Exploring a nanobody interface with a DUF2190 domain-containing protein

The target is a DUF2190 domain-containing protein: MAKNYYQDGNTMDWHNGTTKAVLSGQPVIVGAIIGIAQHDVAVDSDGELMMTGVFVLPKVAGETWQRGARLWLTKDGKLTSSQKDGTDDNALAGTAWITTNPNDPEGRVRLGF

The starting nanobody, numbered sequentially along its chain: QVQLVESGGGLAKPGGSLRLSCVATGTIYDIIVMGWYRQAPGKDRELVAEILKSGSTYYADSVKGRFTISRDDAKNAVYLQMSDLKSEDTAVYYCNILDRLLSRGYITFSSYWGQGTRVTVSS

The two are predicted to dock like this:
């Protein structure tokens, strides 16, 4: 094992400093990337964000993309194939798991890569 | 807890009109997206229309020119004015909101769905 190994990186420790319980499956933007709450995390409590896996998230209306496209999460909480929203960067989500149609309510994203 | 209550569904004849309403109540921070979806028997749920907090709208091609979405942020409400109804519009209609919570170092989102209101268009 490499001497600089720290952990597998499948989860990230997270403190819910928000004013509301964060429920299992909710996306959380952390800096420039996203994670998915593994379990319900009460206000002022610690929990874990899943940083790997394939998740179902809302998608930007009217967008289409092919399986394998790079995906981001907008500041409105929707999957997009656009890295930018005007002058702002969207958070990196990962890779499209399926091809989507314009009126699909959701996409599937593999987190990270 | 957040609850969405739809109303305004029912039976209509082809060419008729209905107006759907959805009101969100409970602990809500910033509703950035409001939308209407529908699910016909044996089909997948599909987006009908959505409206962003900016006022920008999207409509599915099948309803363009016939349906109009609007929102009232003071009431946390979203509306769908349906005109020139067709039998193909028969479905259960669901409202959806995407609520954004900004906190120090984090942004998270909660999606809420109503229980649905049935629209039936038949001769």
């Amino acid at each position: 094992m490499a001497k600089n190994y720290y952990q597998d990186g499948n989860t990230m420790d997270w403190h819910n400093g928000t004013t509301k319980a964060v429920l299992s499956g909710q996306p959380v933007i952390v800096g420039a990337i996203i994670g998915i709450a593994q379990h319900d995390v009460a206000v002022d409590s610690d929990g874990e964000l899943m940083m790997t896996g394939v998740f179902v998230l809302p998608k930007v209306a009217g967008e289409t993309w092919q399986r394998g496209a790079r995906l981001w999460l907008t500041k409105d909480g929707k999957l997009t194939s656009s890295q930018k929203d005007g002058t702002d960067d969207n958070a990196l989500a990962g890779t499209a798991w399926i091809t989507t149609n314009p009126n699909d309510p959701e996409g599937r994203v593999r987190l990270g890569f | 807890q957040v609850q969405l209550v739809e109303s305004g569904g029912g039976l209509a004849k082809p060419g008729g009109s209905l107006r759907l309403s959805c009101v969100a109540t409970g602990t809500i921070y910033d509703i950035i997206v409001m939308g209407w979806y529908r699910q016909a028997p044996g089909k997948d749920r599909e987006l009908v229309a959505e409206i962003l907090k900016s006022g920008s709208t999207y409509y599915a091609d099948s309803v363009k020119g016939r349906f109009t979405i609007s929102r009232d942020d003071a009431k946390n409400a979203v509306y769908l004015q349906m005109s020139d109804l067709k039998s193909e519009d028969t479905a259960v209609y669901y409202c959806n909101i995407l609520d954004r919570l900004l906190s120090r170092g984090y942004i998270t989102f909660s999606s809420y769905w109503g229980q649905g209101t049935r629209v039936t268009v038949s001769s």

All structures and binding effects here are predictions from computer-modelled interfaces, not measurements.

The first candidate makes the substitution Tyr58Asp in the binder's CDR2 and is predicted to be severely damaging. The tyrosine lies against the target's Ala61 and Gly62 and hydrogen-bonds to its Asn103. With aspartate, the model finds no reliable way to dock the binder. A short, charged side chain is probably a poor stand-in for a ring covering these loop residues. The starting design remains the incumbent, the best design so far.

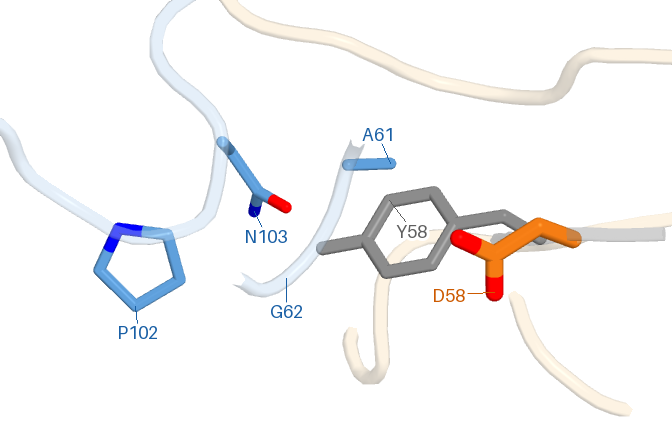
Tyr58Asp, with the old side chain in gray, the new one in orange, and target residues Ala61, Gly62, Pro102 and Asn103 in blue. Dashes in these pictures mark polar contacts in a single prediction; some don't hold up in repeat predictions, and the text doesn't count them.

Val33Lys in CDR1 and Leu98Tyr in CDR3 together make a candidate far less likely to bind, by the model. In the incumbent, both positions touch the target's Lys78, and Leu98 also meets its Gly77. The variant has no dependable bound structure. Charge repulsion from Lys78 or crowding by the larger ring could be responsible, and both substitutions are dropped.

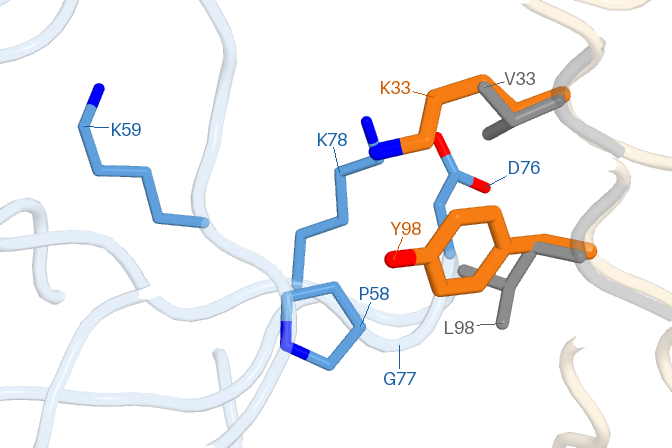
Leu98Tyr and Val33Lys, overlaid on the incumbent's pose near target Pro58, Asp76, Gly77 and Lys78.

Pairing Val33Ile with Tyr58Thr is predicted to be strongly deleterious, and the incumbent stays. No convincing complex emerges. Isoleucine adds just one carbon beside the target's Lys78, whereas threonine removes the ring that covers its Ala61 and Gly62. That makes position 58 the likelier culprit, though the pair cannot establish it.

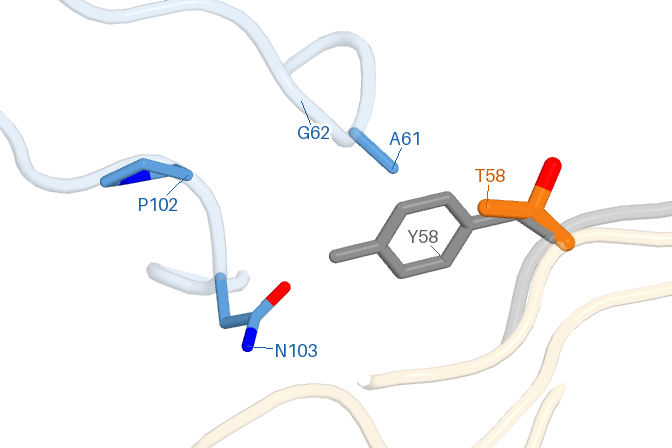
Tyr58Thr beside target Ala61, Gly62, Pro102 and Asn103.

The CDR3 substitution Tyr106Thr is predicted to be neutral. Tyrosine rests on the target's Trp14 and Val30, while threonine keeps Trp14 and trades Val30 for Thr18. Nearby, binder Leu101 leaves target Thr18, and binder Ser103 loses its hydrogen bond to the backbone of target Gly17. The ring seems dispensable here, but with no gain the incumbent keeps it.

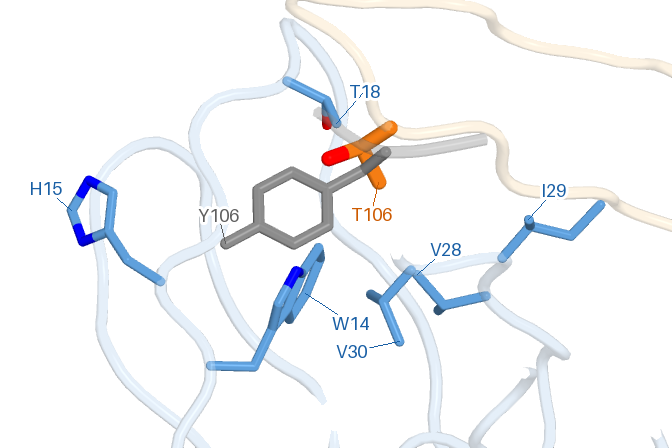
Tyr106Thr among target Trp14, Thr18, Val28 and Val30.

With Phe109Asn, also in CDR3, the model finds binding far less likely. The phenylalanine nestles among the target's Pro27, Ile29, Leu73 and the stretch from Lys75 to Gly77, while its backbone hydrogen-bonds to Gln26. The asparagine variant cannot be placed with confidence and is discarded. A small polar amide presumably cannot fill this largely nonpolar site.

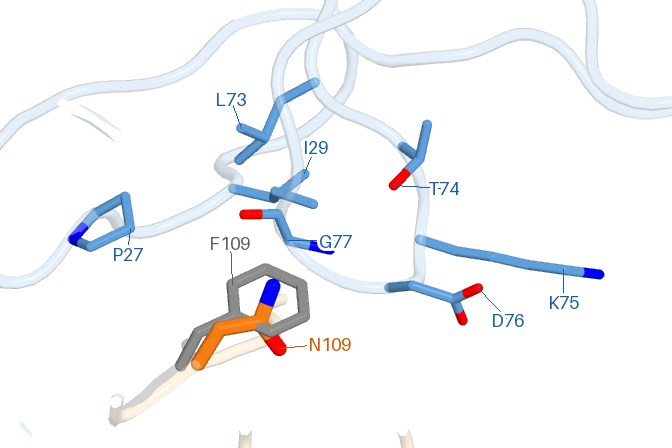
Phe109Asn, superimposed on the incumbent's pose among target Pro27, Ile29, Leu73 and Gly77.

Tyr58Ile is predicted to be highly damaging and is not kept. Isoleucine still touches the target's Ala61, but gives up Gly62 and the hydrogen bond to Asn103, and the binder's Glu50 also loses touch with Ala61. Hydrophobicity alone appears insufficient: the site seems to favor tyrosine's flat ring, its hydroxyl, or both.

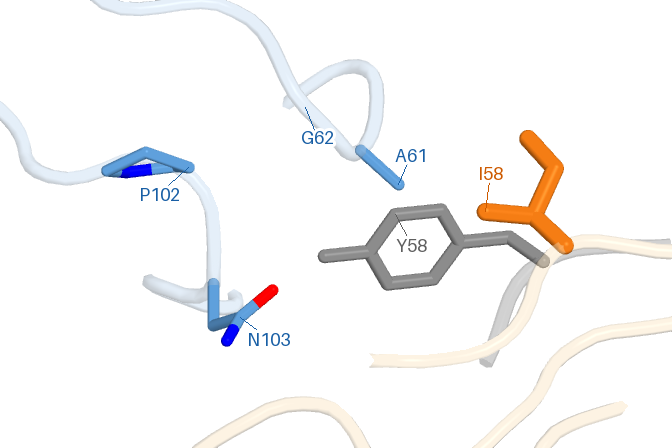
Tyr58Ile next to target Ala61, Gly62, Pro102 and Asn103.

A candidate combining Ile107Met and Phe109Leu in CDR3 is much less likely to bind, by the model. The original Ile107 leans on the target's Ile29 and pairs with it backbone to backbone. Both replacements stay hydrophobic, yet no trustworthy docking results, which suggests that shape matters along this target strand. The incumbent stands.

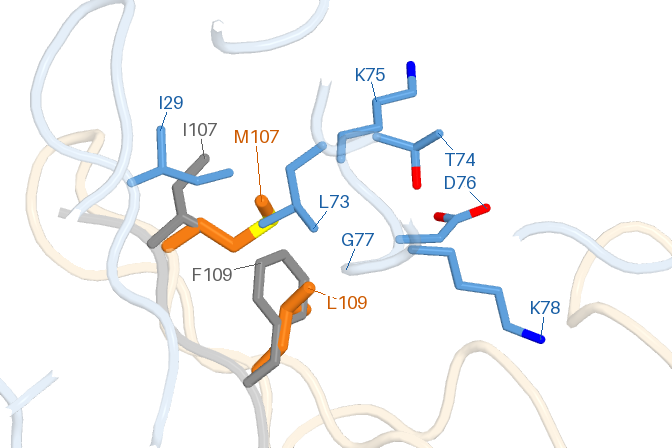
Phe109Leu and Ile107Met, laid over the incumbent's pose near target Ile29, Leu73, Lys75 and Gly77.

Arg100Leu with Phe109Leu, again in CDR3, is predicted to be very deleterious. Arg100 forms a salt bridge with the target's Asp76 and a hydrogen bond to the backbone of its Lys75, and a leucine side chain can make neither. Because the ring at 109 goes too and the modelled placement is unreliable, the arginine's own worth remains unknown. Neither change is retained.

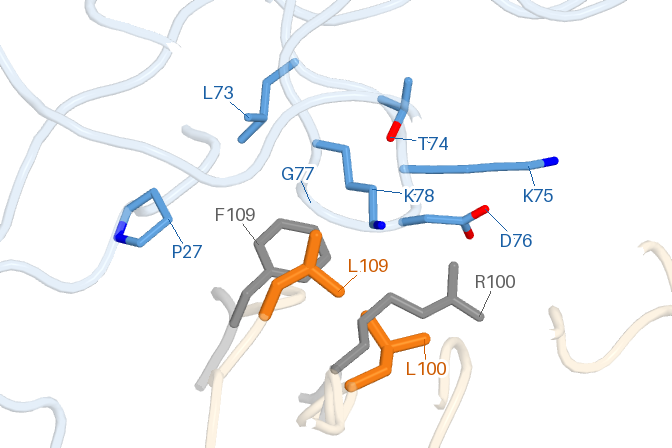
Phe109Leu and Arg100Leu, overlaid on the incumbent's pose by target Pro27, Leu73, Lys75 and Asp76.

Thr108Val in CDR3 is predicted to be strongly advantageous. Threonine contacts only the target's Val28, while valine also reaches Val22 and Gln26, and the neighboring binder Phe109 gains a backbone-to-backbone hydrogen bond with target Pro27. Exchanging a hydroxyl for a methyl preserves the branched shape and probably suits this valine-lined patch, letting CDR3 settle against the target strand. This candidate becomes the incumbent.

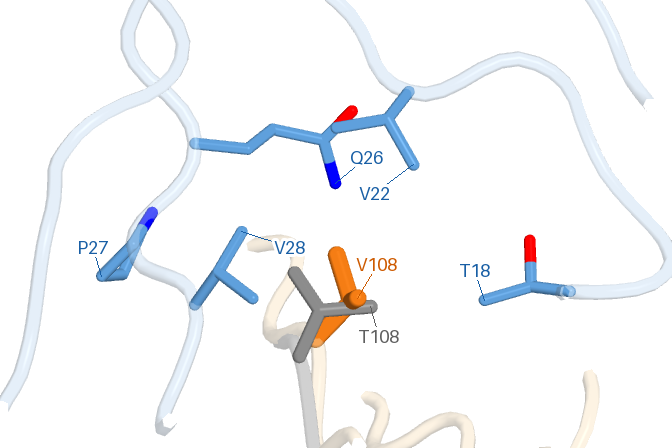
Thr108Val facing target Val22, Gln26, Pro27 and Val28.

Ile107Leu plus Phe109Ile is predicted to be damaging relative to the new incumbent, and is set aside. Leu107 keeps the interactions with target Ile29 and adds Lys75. Ile109 holds the backbone bond to target Pro27 but loses the one to Gln26, and its packing shrinks to Gly77 alone. Binder Leu98 also shifts from target Gly77 to Pro58. The underfilled site around 109 is the most plausible cost.

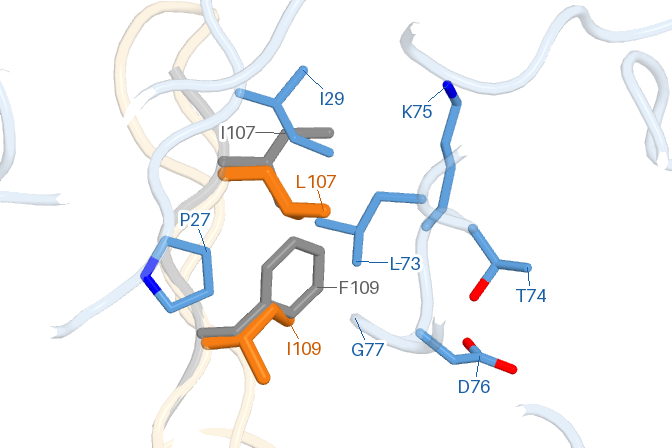
Phe109Ile and Ile107Leu with target Pro27, Ile29, Leu73, Lys75 and Gly77.

Tyr29Asp in CDR1, together with Ile107Tyr, yields a candidate more likely to bind, by the model. Asp29 maintains contact with the target's Lys20 and adds a salt bridge to it. Tyr107 preserves the pairing and packing with target Ile29 while extending to Lys75, and binder Ser103 gains a hydrogen bond to the backbone of target Thr19. Either the matched charge or the broader ring could explain the gain, and both pass into the new incumbent.

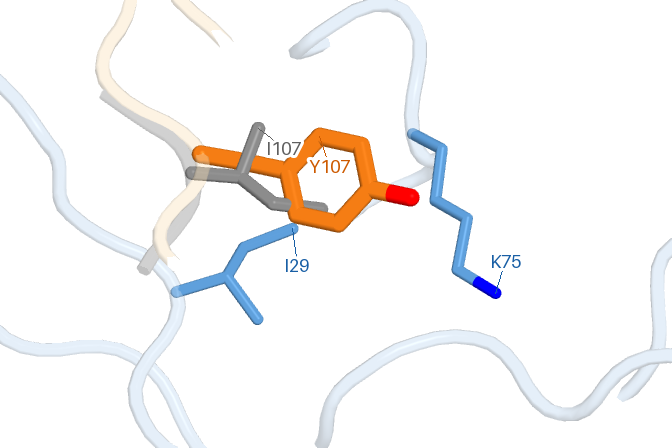
Ile107Tyr alongside target Ile29 and Lys75.

For Tyr58Ser with Tyr107Asp, the prediction is heavily deleterious. Ser58 only grazes the target's Ala61, leaving Gly62 and Asn103 behind. Asp107 holds on to target Ile29 but not Lys75, whose backbone also loses its hydrogen bond from binder Arg100. A new contact between binder Trp113 and target Pro105 evidently cannot compensate, so both tyrosines stay.

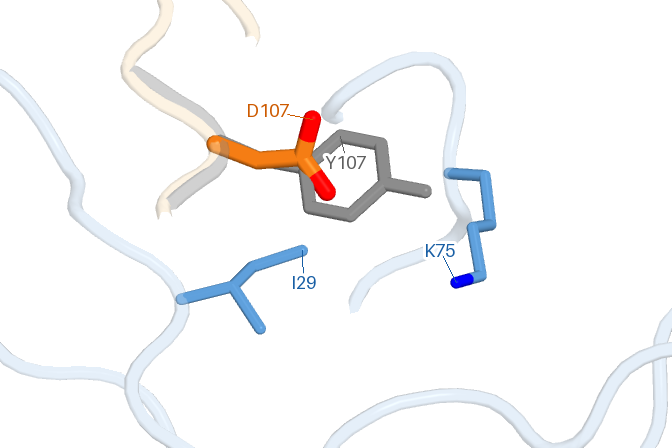
Tyr107Asp near target Ile29 and Lys75.

Leu98Pro leaves the binder far less likely to bind in the model. Leucine sits against the target's Gly77 and Lys78, whereas proline makes no lasting contact. Interactions around target Thr18, Thr19 and Lys20 also reshuffle, including a new salt bridge from binder Asp99 to Lys20. Proline restricts the backbone and lacks an amide hydrogen, so it may distort the base of CDR3. The incumbent is unchanged.

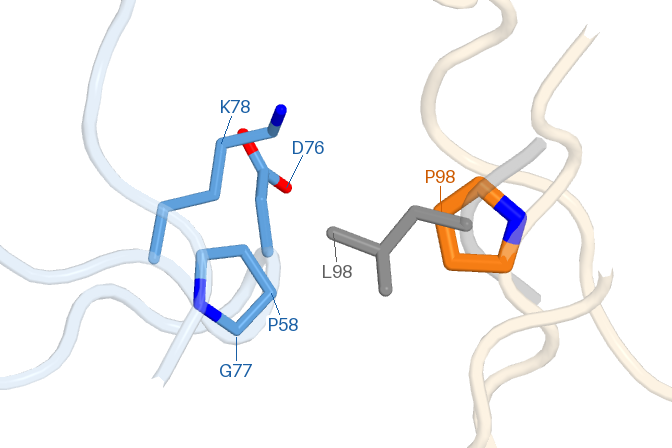
Leu98Pro opposite target Pro58, Asp76, Gly77 and Lys78.

Tyr107Phe is predicted to be tolerated, with essentially no change. Phenylalanine reproduces the backbone bond to the target's Ile29 and the packing against Ile29 and Lys75. The hydroxyl therefore seems to contribute little, although the incumbent carries on with tyrosine.

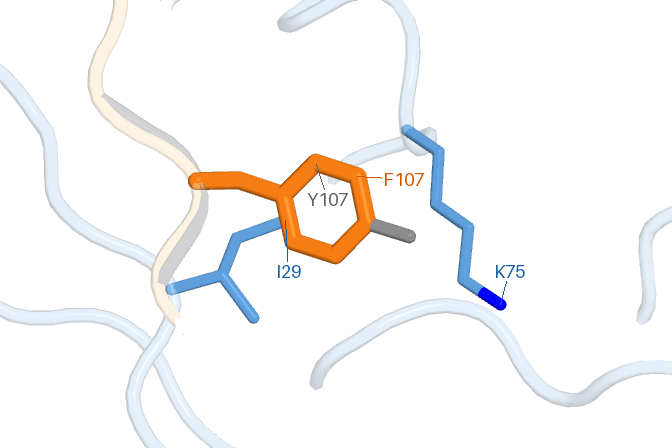
Tyr107Phe beside target Ile29 and Lys75.

Combining Tyr107Val and Phe109Ser is predicted to be severely damaging. Val107 remains paired with the target's Ile29 but falls short of Lys75. Ser109 keeps only its backbone bond to target Gln26, losing the Pro27 bond and all of the ring's packing, and binder Arg100 releases the Lys75 backbone. Serine is probably too small and polar for the site, and the candidate is rejected.

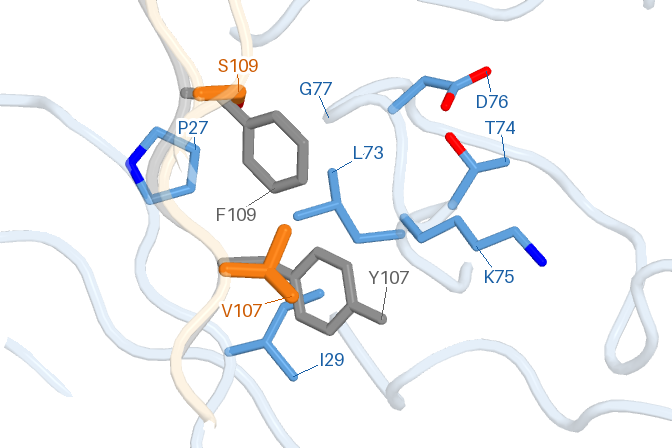
Phe109Ser and Tyr107Val amid target Pro27, Ile29, Leu73 and Lys75.

Tyr107Ile with Phe109Leu makes binding much less likely, according to the model, and the incumbent holds. Ile107 touches the same target residues as the tyrosine. Leu109 still meets target Pro27, Ile29, Leu73 and Gly77, but loses Lys75, Asp76 and the backbone bond to Gln26, while binder Leu98 slips off Gly77. These losses point toward position 109, where leucine seems only a partial substitute for the ring.

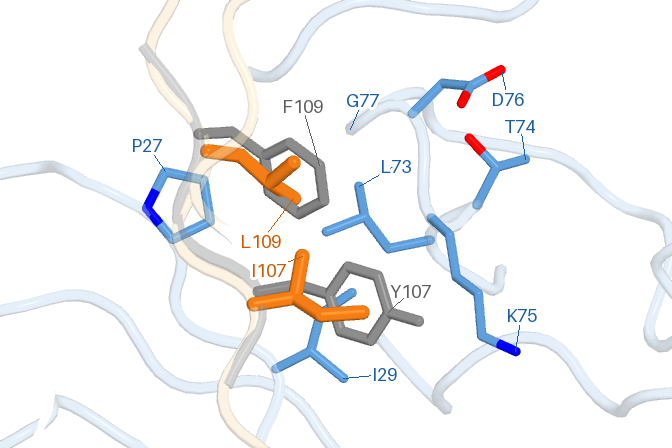
Phe109Leu and Tyr107Ile with target Pro27, Ile29, Leu73, Lys75 and Asp76.

The CDR3 pair Leu98Ile and Arg104Ala is predicted to be beneficial. Ile98 keeps the target's Lys78 and exchanges Gly77 for Pro58. Ala104 settles against target Gly17, which the arginine only brushes, and binder Val33 gains contact with target Asp76. Isoleucine's different branching may fit better, or the compact alanine may let the loop approach more closely. Their effects are not separated, and both are adopted.

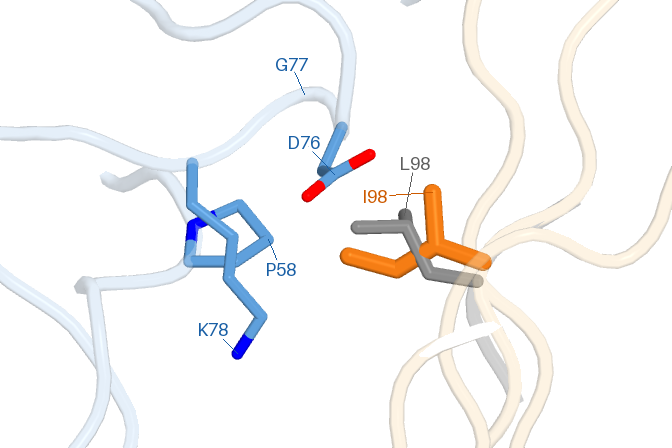
Leu98Ile near target Pro58, Asp76, Gly77 and Lys78.

That candidate is the best overall, carrying Tyr29Asp, Leu98Ile, Arg104Ala, Ile107Tyr and Thr108Val. By the model, it is far more likely to bind than the starting nanobody, and its interface is predicted with confidence.

Its sequence is: QVQLVESGGGLAKPGGSLRLSCVATGTIDDIIVMGWYRQAPGKDRELVAEILKSGSTYYADSVKGRFTISRDDAKNAVYLQMSDLKSEDTAVYYCNIIDRLLSAGYYVFSSYWGQGTRVTVSS

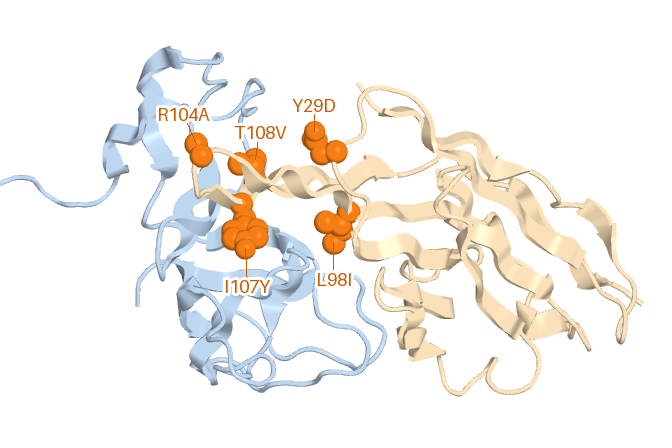
The whole final complex, with the target in pale blue, the binder in pale orange, and side chains that differ from the start as orange spheres.

Against this target, the predictions favor a CDR3 whose residues 107 to 109 run along the target strand from Gln26 to Ile29, joining backbone hydrogen bonds to nonpolar packing. Binder position 109 is best served by phenylalanine: every candidate replacing it fares worse, though only asparagine is tested alone. Position 108 favors valine over threonine, the one gain traceable to a single substitution. At 107, tyrosine and phenylalanine do about equally well, and 106 can accept the smaller threonine.

Elsewhere on the binder, the predictions favor tyrosine at 58, covering target Ala61 and Gly62 and bonding to Asn103, and a branched hydrophobic residue at 98 beside target Lys78, which also forms a salt bridge with binder Glu50. An acidic residue at 29 facing target Lys20 and a small one at 104 near target Gly17 belong to favorable pairs, so their individual value is less certain. The changes to avoid for predicted binding are small or aliphatic replacements for the rings at 58 and 109, proline at 98, and the combination of lysine at 33 with tyrosine at 98.